# Antibody Fv swaps against a Paraburkholderia surface-adhesin protein E-like domain-containing protein

Target sequence: MKKRIVLAMLVASAVAQAAEWQVVSLDATVNSAIEKTMLKRHGSHVLVWERRDYAKLQFTRQGDAYDEALMREDIDCANDTMKFLSMKMTAGGKEVSSVDQETPTMQIQPDSLAYSVERAVCTP

Starting Fv, heavy chain (HC) and light chain (LC): VH: EVQLVESGGGLVQPGGSLRLSCAASGFTFSNPAAHWVRQAPGKGLEWVASINLKGGLSSYADSVKGRFTISADTSKNTAYLQMNSLRAEDTAVYYCARVDDDGDEYWGQGTLVTVSS VL: DIQMTQSPSSLSASVGDRVTITCRASQSIFNFLAWYQQKPGKAPKLLIYSFSTLQSGVPSRFSGSRSGTDFTLTISSLQPEDFATYYCQQEFDLPWTFGQGTKVEIK

Predicted starting complex, target first:
């Protein structure tokens, strides 16, 4: 027999979780936002999702076309450093490519996009 | 033996048109993409356009947008670059590049386009 | 657009020398950095992609490394066939952009 009651309860649970995106940069070429509900803080470090929406269609070398990237970032608020942990590339809401290899730690430069992300997540 | 062969270059007056071809041979085609990169005489490299052959999605450098059209014919394993309203600054060797399923990148030997009065 | 600044613009070296070429990106490019070799009258040849991964058939004397947005191509022991111009390229954001090149010449 069908599991009608269980399905209804699962639908109600799914509605309770919604992403909250805060725009941190608007540019004629790329818009950037961070996800506010999933910030994870460990000491001086903050793990954050950044979404980039591109005006110009992007390509991987292998030829995957995408217009949106979702990036996982580790921001060190004490030392003003960051690294990227992963990148997902999407087109029409569907993942077309991803990279899970993290970058080395990088110094955050003044007036950079990374600085805008740092200011947004590194608050008391 | 994998080969990419560009053709269609030549001398053309400003405002003229040329169509470049990039034909692949010895290459099992499952990567649906092609890229055009140009090099002006004595200068560095400049990306021009890319196409995903599946679905026909394309992107262009700002310097050529509206004048150049990238296209492809998968049945002939060939990509094309239609160049209209040519200008002196479009003078370059035009290279075609493609990537196979193993991630290996192949370039043709280039075709020269000269735009001069 | 992302600017790629190579240094030096040229260098002179002898067979057997260790050669380093540096490329700085004007902003973060994730891991999307490639190195190309180009000989006169020839197409560019990919050496390294994803900043440190060797293309198939590239000799192991070539290596790539990075510190932040500074990327380095190293040739551990220069061979006669390595005299060429080398370009870095970012492939993170369109337009893909190249460094201005580094010419490696016989001393």
């Amino acid at each position: 027999m069908k599991k009608r009651i269980v399905l209804a309860m699962l639908v109600a649970s799914a509605v309770a979780q919604a992403a909250e995106w805060q725009v941190v940069s608007l540019d004629a070429t790329v818009n950037s936002a961070i996800e506010k509900t999933m910030l994870k803080r460990h000491g001086s470090h903050v793990l954050v999702w950044e979404r980039r929406d591109y005006a110009k269609l992007q390509f991987t070398r292998q030829g995957d076309a995408y217009d949106e990237a979702l990036m996982r970032e580790d921001i060190d608020c004490a030392n003003d450093t960051m690294k990227f942990l992963s990148m997902k590339m999407t087109a029409g809401g569907k993942e077309v490519s991803s990279v899970d290899q993290e970058t080395p730690t990088m110094q955050i430069q003044p007036d950079s996009l990374a600085y805008s992300v740092e200011r947004a997540v590194c608050t008391p | 033996e994998v080969q990419l062969v560009e053709s269609g270059g030549g001398l053309v007056q400003p405002g003229g048109s040329l169509r470049l071809s990039c034909a692949a041979s010895g290459f099992t085609f499952s990567n649906p993409a092609a890229h055009w990169v140009r090099q002006a005489p004595g200068k560095g490299l400049e990306w021009v356009a890319s196409i995903n052959l599946k679905g026909g999605l394309s992107s262009y450098a700002d310097s050529v947008k509206g004048r150049f059209t990238i296209s492809a014919d998968t049945s002939k394993n060939t990509a094309y670059l239609q160049m209209n309203s040519l200008r002196a600054e479009d003078t370059a060797v035009y290279y075609c590049a493609r990537v196979d399923d193993d991630g290996d990148e192949y370039w043709g030997q280039g075709t020269l386009v000269t735009v001069s009065s | 657009d992302i600017q790629m600044t190579q240094s030096p613009s040229s260098l002179s070296a002898s067979v057997g020398d260790r050669v380093t070429i540096t490329c700085r990106a004007s902003q973060s490019i994730f891991n999307f950095l490639a190195w190309y070799q180009q000989k006169p009258g020839k197409a560019p040849k990919l050496l390294i992609y994803s900043f440190s991964t060797l293309q198939s058939g590239v000799p192991s004397r070539f290596s790539g490394s990075r510190s932040g947005t500074d990327f380095t191509l190293t040739i551990s022991s220069l061979q006669p066939e390595d005299f060429a111009t080398y370009y870095c390229q970012q492939e993170f954001d369109l337009p893909w952009t190249f460094g201005q090149g580094t010419k490696v010449e016989i001393k």

All structures and outcomes here were predicted rather than measured, and real binding may differ.

## The LC loops and HC CDR2

The first mutant carried aspartate in place of HC Gly103, tyrosine in place of LC Ser28, methionine in place of LC Phe30 and valine in place of LC Leu94 (each chain numbered sequentially). It was expected to enhance affinity and became the reference for further swaps. HC Asp103 hydrogen-bonded to target Arg61 and Gln62, where glycine had made no stable contact, and LC Tyr28 extended to target Thr103 and Met106. LC Met30 retained target Met71, Phe84 and Met87, while LC Val94 lost target Phe59 but kept its backbone bond to Gln58. No single swap could be credited.

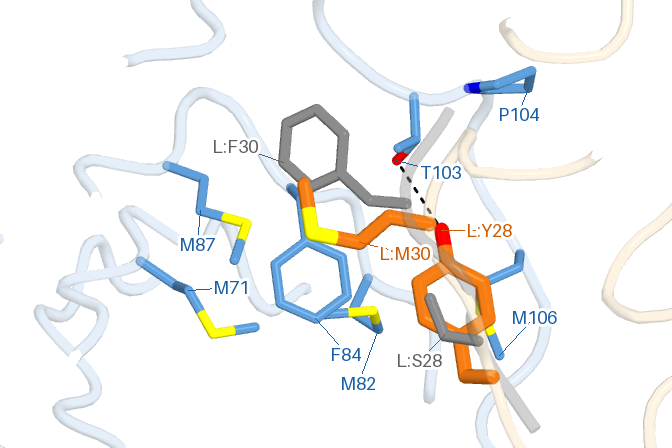
Methionine in place of LC Phe30 and tyrosine in place of LC Ser28 (old gray, new orange), with target Met71, Phe84, Met87 and Met106 (blue). Here and below, any dashes link polar atoms that lie close in one sampled model; some don't hold up in repeat predictions, and the text doesn't count them.

Isoleucine in place of HC Ala33, valine in place of HC Ser50, tyrosine in place of HC Asn52 and phenylalanine in place of HC Leu57 gave a predicted loss. Both new rings lay against target Phe59, but HC 52 and HC His35 lost their hydrogen bonds to the target backbone at Gly63 and Arg61. Added hydrophobic surface apparently did not compensate.

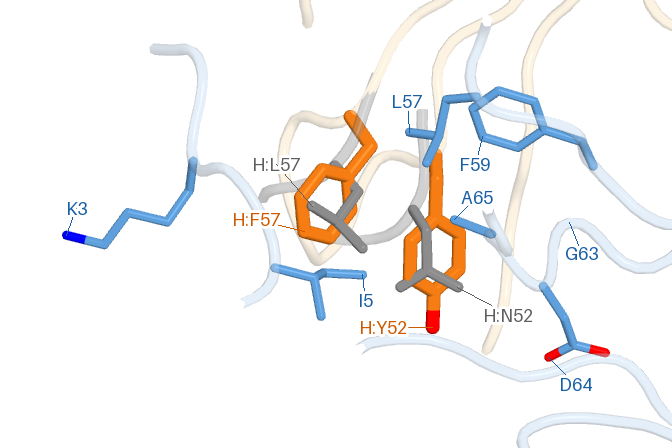
Phenylalanine in place of HC Leu57 and tyrosine in place of HC Asn52, with target Leu57, Phe59 and Gly63.

Asparagine in place of LC Asp93 brought a predicted gain and was kept. Either residue only grazed target Tyr54 and Gln58, so local contacts did not explain the benefit of removing this charge. Elsewhere, LC Tyr28 gained contact with target Ala114.

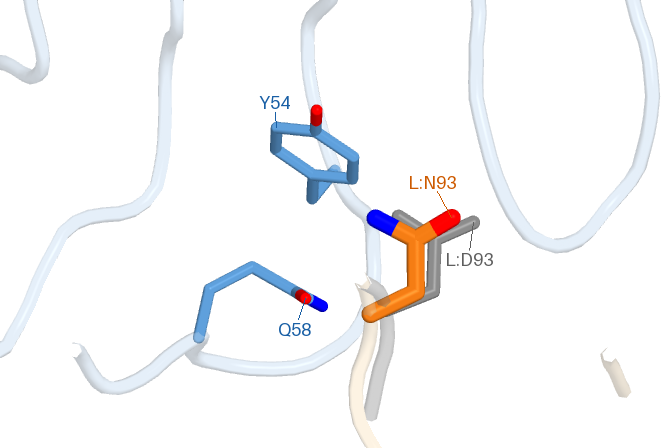
Asparagine in place of LC Asp93, with target Tyr54 and Gln58.

Tyrosine in place of HC Leu57 was expected to reduce affinity. It touched target Leu57 and Ala65 just as leucine had, so the larger ring found no new partner, although the cause of the loss remained unclear.

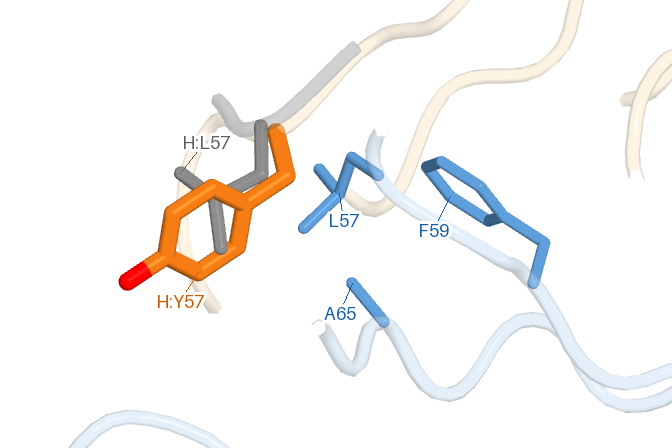
Tyrosine in place of HC Leu57, with target Leu57, Phe59 and Ala65.

## Around target Arg61 and the methionine patch

Glutamine in place of HC His35, histidine in place of HC Asn52, valine in place of LC Glu91 and lysine in place of LC Phe92 produced a large predicted loss. The complex could not be modelled reliably. The original HC residues had hydrogen-bonded to the target backbone, LC Glu91 had met target Arg61, and LC Phe92 had covered target Met71 and Met87. Disturbing all four probably removed too much support.

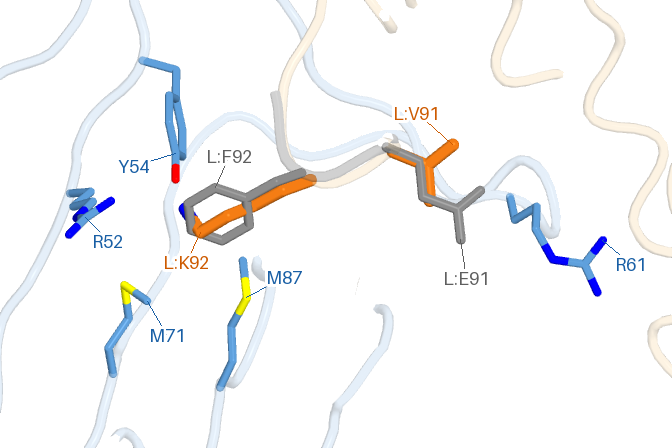
Lysine in place of LC Phe92 and valine in place of LC Glu91, overlaid on the reference pose with target Arg61, Met71 and Met87.

A mutant with aspartate in place of HC Asn31, arginine in place of HC Ser59, threonine in place of HC Asp100 and valine in place of LC Tyr28 was expected to reduce affinity. Valine, lacking a hydroxyl, forfeited tyrosine's bonds to the backbone of target Gln107 and Gln109, and HC Tyr60 lost its bond to target Lys56. These losses may have outweighed additions such as a backbone bond from HC Thr100 to target Gln62.

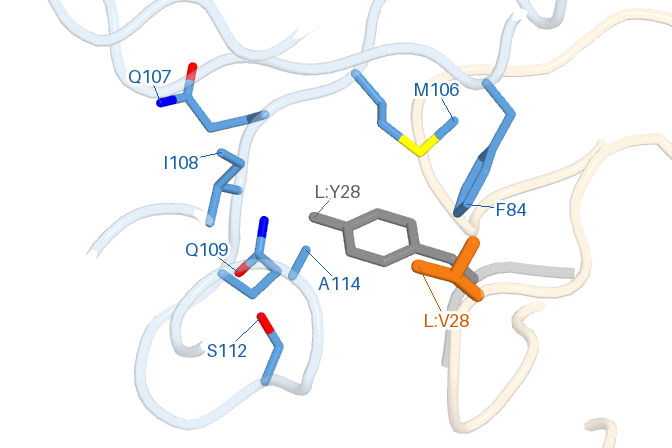
Valine in place of LC Tyr28, with target Met106, Gln107 and Gln109.

Leucine in place of HC Asn31 left predicted affinity about unchanged and was not kept. Asparagine had only brushed target Gln62 and Gly63, and leucine made no lasting contact. New salt bridges to target Arg61 may have balanced contacts lost elsewhere.

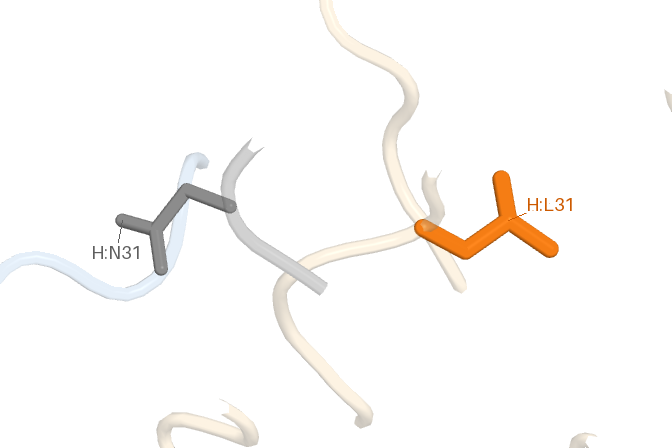
Leucine in place of HC Asn31, with the reference overlaid on the new pose and no target residue near enough to draw.

Combining aspartate in place of HC Asn31, asparagine in place of HC Ser58, leucine in place of LC Phe92 and alanine in place of LC Val94 led to a large predicted loss. Both HC positions stayed peripheral. The smaller LC side chains gave up packing against target Met71 and Gln58, respectively, and LC Tyr28 lost its bonds to target Gln107 and Gln109. Despite a backbone bond from LC Leu92 to target Tyr66, the surface was plausibly underfilled.

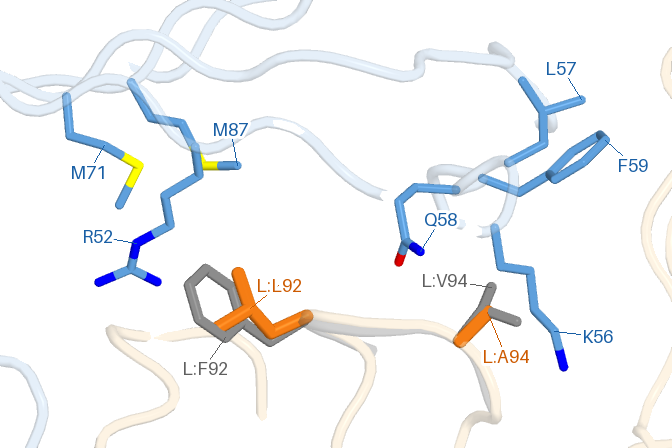
Leucine in place of LC Phe92 and alanine in place of LC Val94, with target Gln58, Met71 and Met87.

Lysine in place of LC Glu91 was expected to reduce affinity. The side chain still lay against target Arg61 but now shared its positive charge, making repulsion the likely cause.

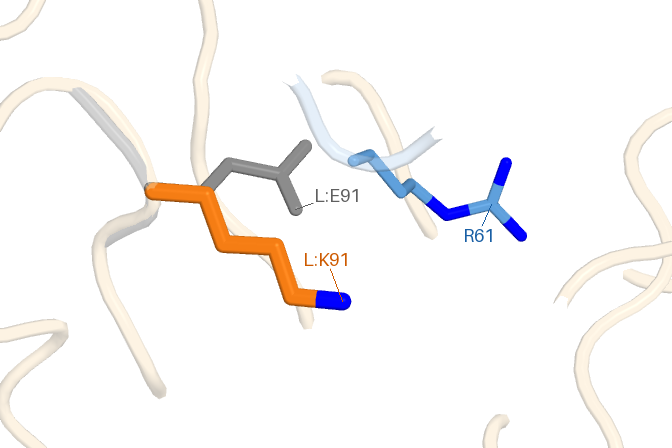
Lysine in place of LC Glu91, with target Arg61.

With arginine in place of HC Ser59 and glutamine in place of LC Met30, the predicted loss was large. Arginine kept the bond to the target Leu57 backbone but brought positive charge near target Lys56. The more polar glutamine held target Phe84 while losing Met71, Met87 and Thr103. Either swap could have been responsible.

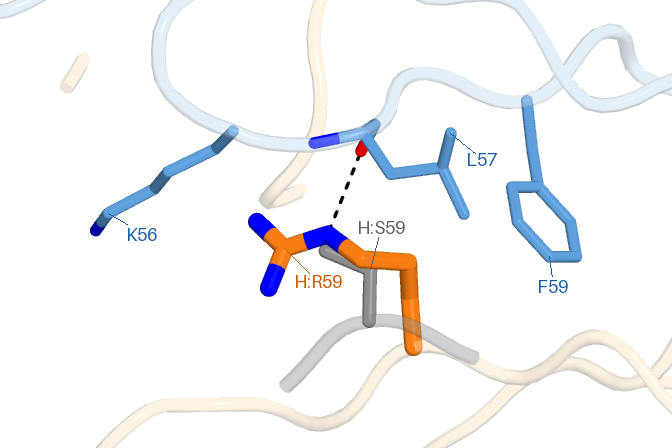
Arginine in place of HC Ser59, with target Lys56, Leu57 and Phe59.

## The HC loops along target Leu57 to Ala65

Glycine in place of HC Ala33 and aspartate in place of HC Leu57 were together expected to enhance affinity, and both entered the reference. Glycine exchanged alanine's contact with target Gly63 for a backbone-to-backbone hydrogen bond with target Gln62, perhaps because losing the methyl group allowed a closer approach. Aspartate kept leucine's partners, and LC Glu91 regained a salt bridge to target Arg61. Neither swap was tested alone.

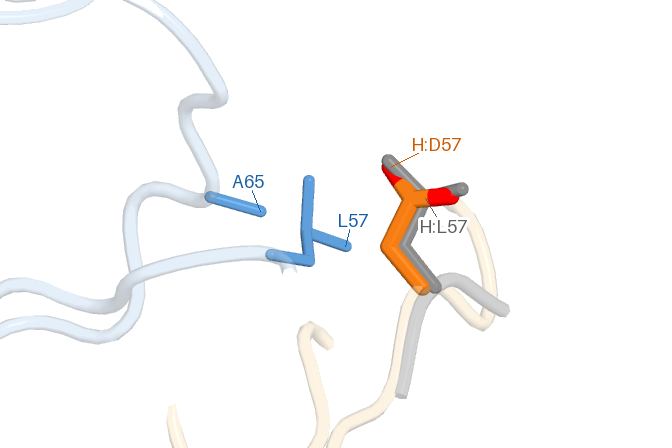
Aspartate in place of HC Leu57, with target Leu57 and Ala65.

Phenylalanine in place of HC Asn52 and lysine in place of LC Asn31 gave a large predicted loss. The ring rested on target Phe59 and Gly63, and lysine reached target Val99. However, HC positions 33, 35 and 52 all lost their bonds to the target backbone, again suggesting that a ring at HC 52 disrupted this polar network.

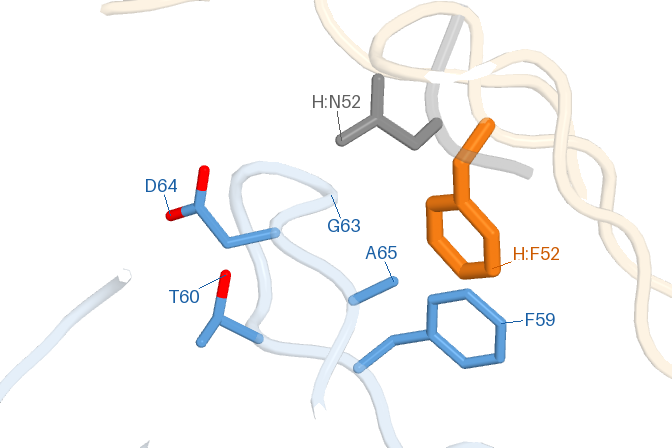
Phenylalanine in place of HC Asn52, with target Phe59 and Gly63.

Arginine in place of HC Gly33 and lysine in place of HC Ser50 were expected to reduce affinity sharply. No dependable binding arrangement emerged. Both small residues had sat directly against the target, at Gln62 and Phe59, where long cationic side chains probably lacked room.

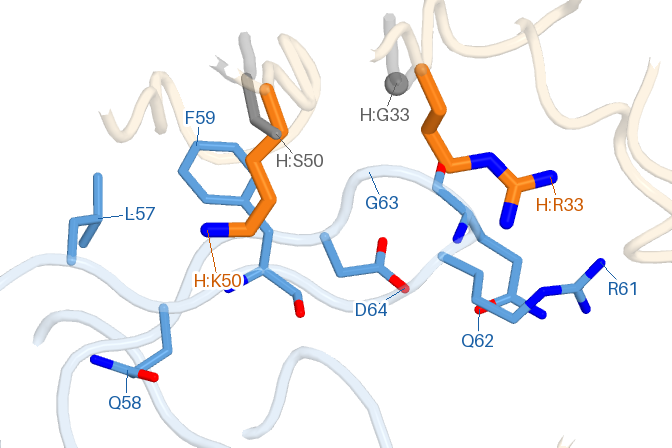
Arginine in place of HC Gly33 and lysine in place of HC Ser50, overlaid on the reference pose with target Phe59, Arg61 and Gln62.

## LC CDR1 near target Met106

Valine in place of HC Gly33, tyrosine in place of HC Asp57, serine in place of LC Tyr28 and isoleucine in place of LC Val94 resulted in a large predicted loss. Valine touched target Gln62 without glycine's hydrogen bond, and serine scarcely reached the surface that tyrosine had occupied. The other two positions kept their partners, so the missing hydrogen bonds were a plausible, though unisolated, cause.

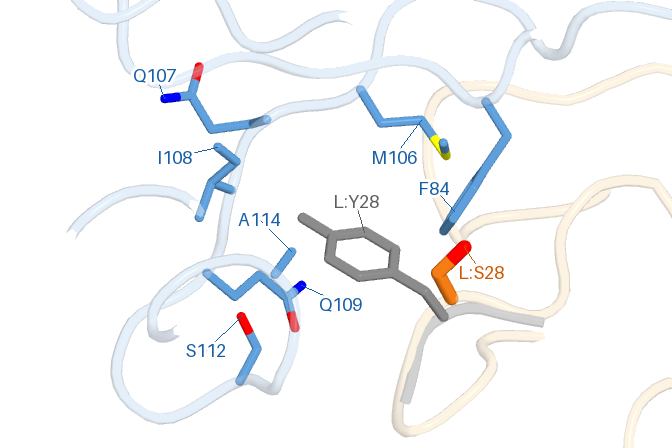
Serine in place of LC Tyr28, with target Met106, Gln107, Gln109 and Ala114.

A mutant carrying leucine in place of HC Asp57, serine in place of LC Tyr28, isoleucine in place of LC Met30 and alanine in place of LC Phe51 was expected to reduce affinity. Serine again lacked the bonds to target Gln107 and Gln109, and both LC 30 and LC Phe92 lost target Met71, suggesting a looser LC fit. HC 57 kept its partners, and LC 51 had no stable contact in either form.

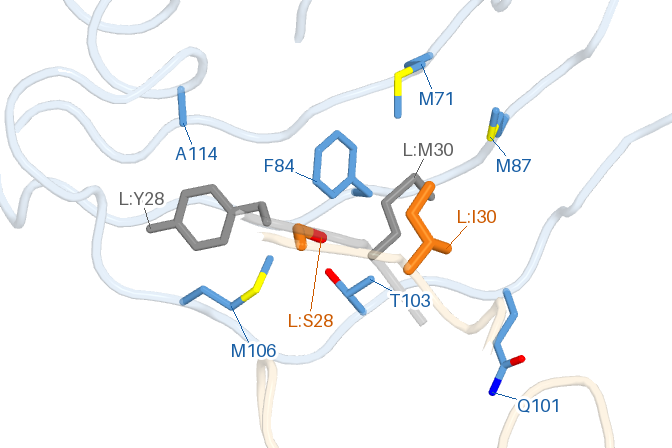
Isoleucine in place of LC Met30 and serine in place of LC Tyr28, with target Met71, Phe84, Met87 and Met106.

## The whole interface

The best design carried HC Gly33, Asp57 and Asp103 with LC Tyr28, Met30, Asn93 and Val94, a large predicted gain over the start.

Final sequence: VH: EVQLVESGGGLVQPGGSLRLSCAASGFTFSNPGAHWVRQAPGKGLEWVASINLKGGDSSYADSVKGRFTISADTSKNTAYLQMNSLRAEDTAVYYCARVDDDDDEYWGQGTLVTVSS VL: DIQMTQSPSSLSASVGDRVTITCRASQYIMNFLAWYQQKPGKAPKLLIYSFSTLQSGVPSRFSGSRSGTDFTLTISSLQPEDFATYYCQQEFNVPWTFGQGTKVEIK

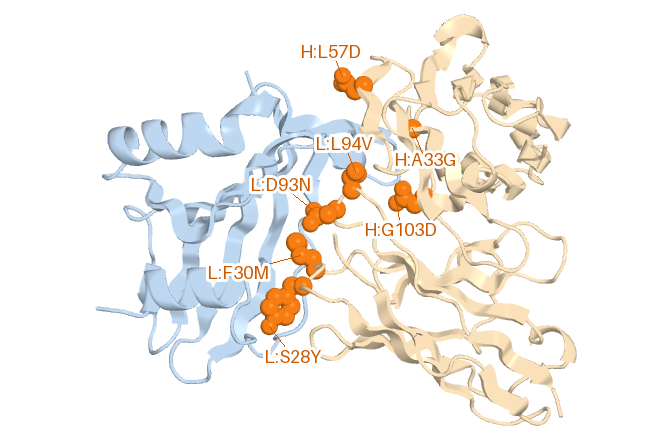
The final complex, with the target pale blue, the Fv pale orange and changed side chains as orange spheres.

The predictions favored small or polar residues along target Leu57 to Ala65: HC Gly33, His35, Asn52 and Ser59 for hydrogen bonds to its backbone, and HC Ser50 against target Phe59. Around target Arg61 they favored acidic residues, namely LC Glu91 with HC Asp103 and Glu105. The target patch of Met71, Phe84 and Met87 suited the hydrophobic LC Met30 and Phe92, flanked by LC Tyr28 reaching the target backbone, neutral LC Asn93, and LC Val94 on target Gln58.

Single swaps argued against lysine at LC 91 and tyrosine at HC 57. Combined swaps argued, less directly, against rings at HC 52, bulk at HC 33 and 50, positive charge near target Lys56, and smaller or more polar residues over the methionine patch.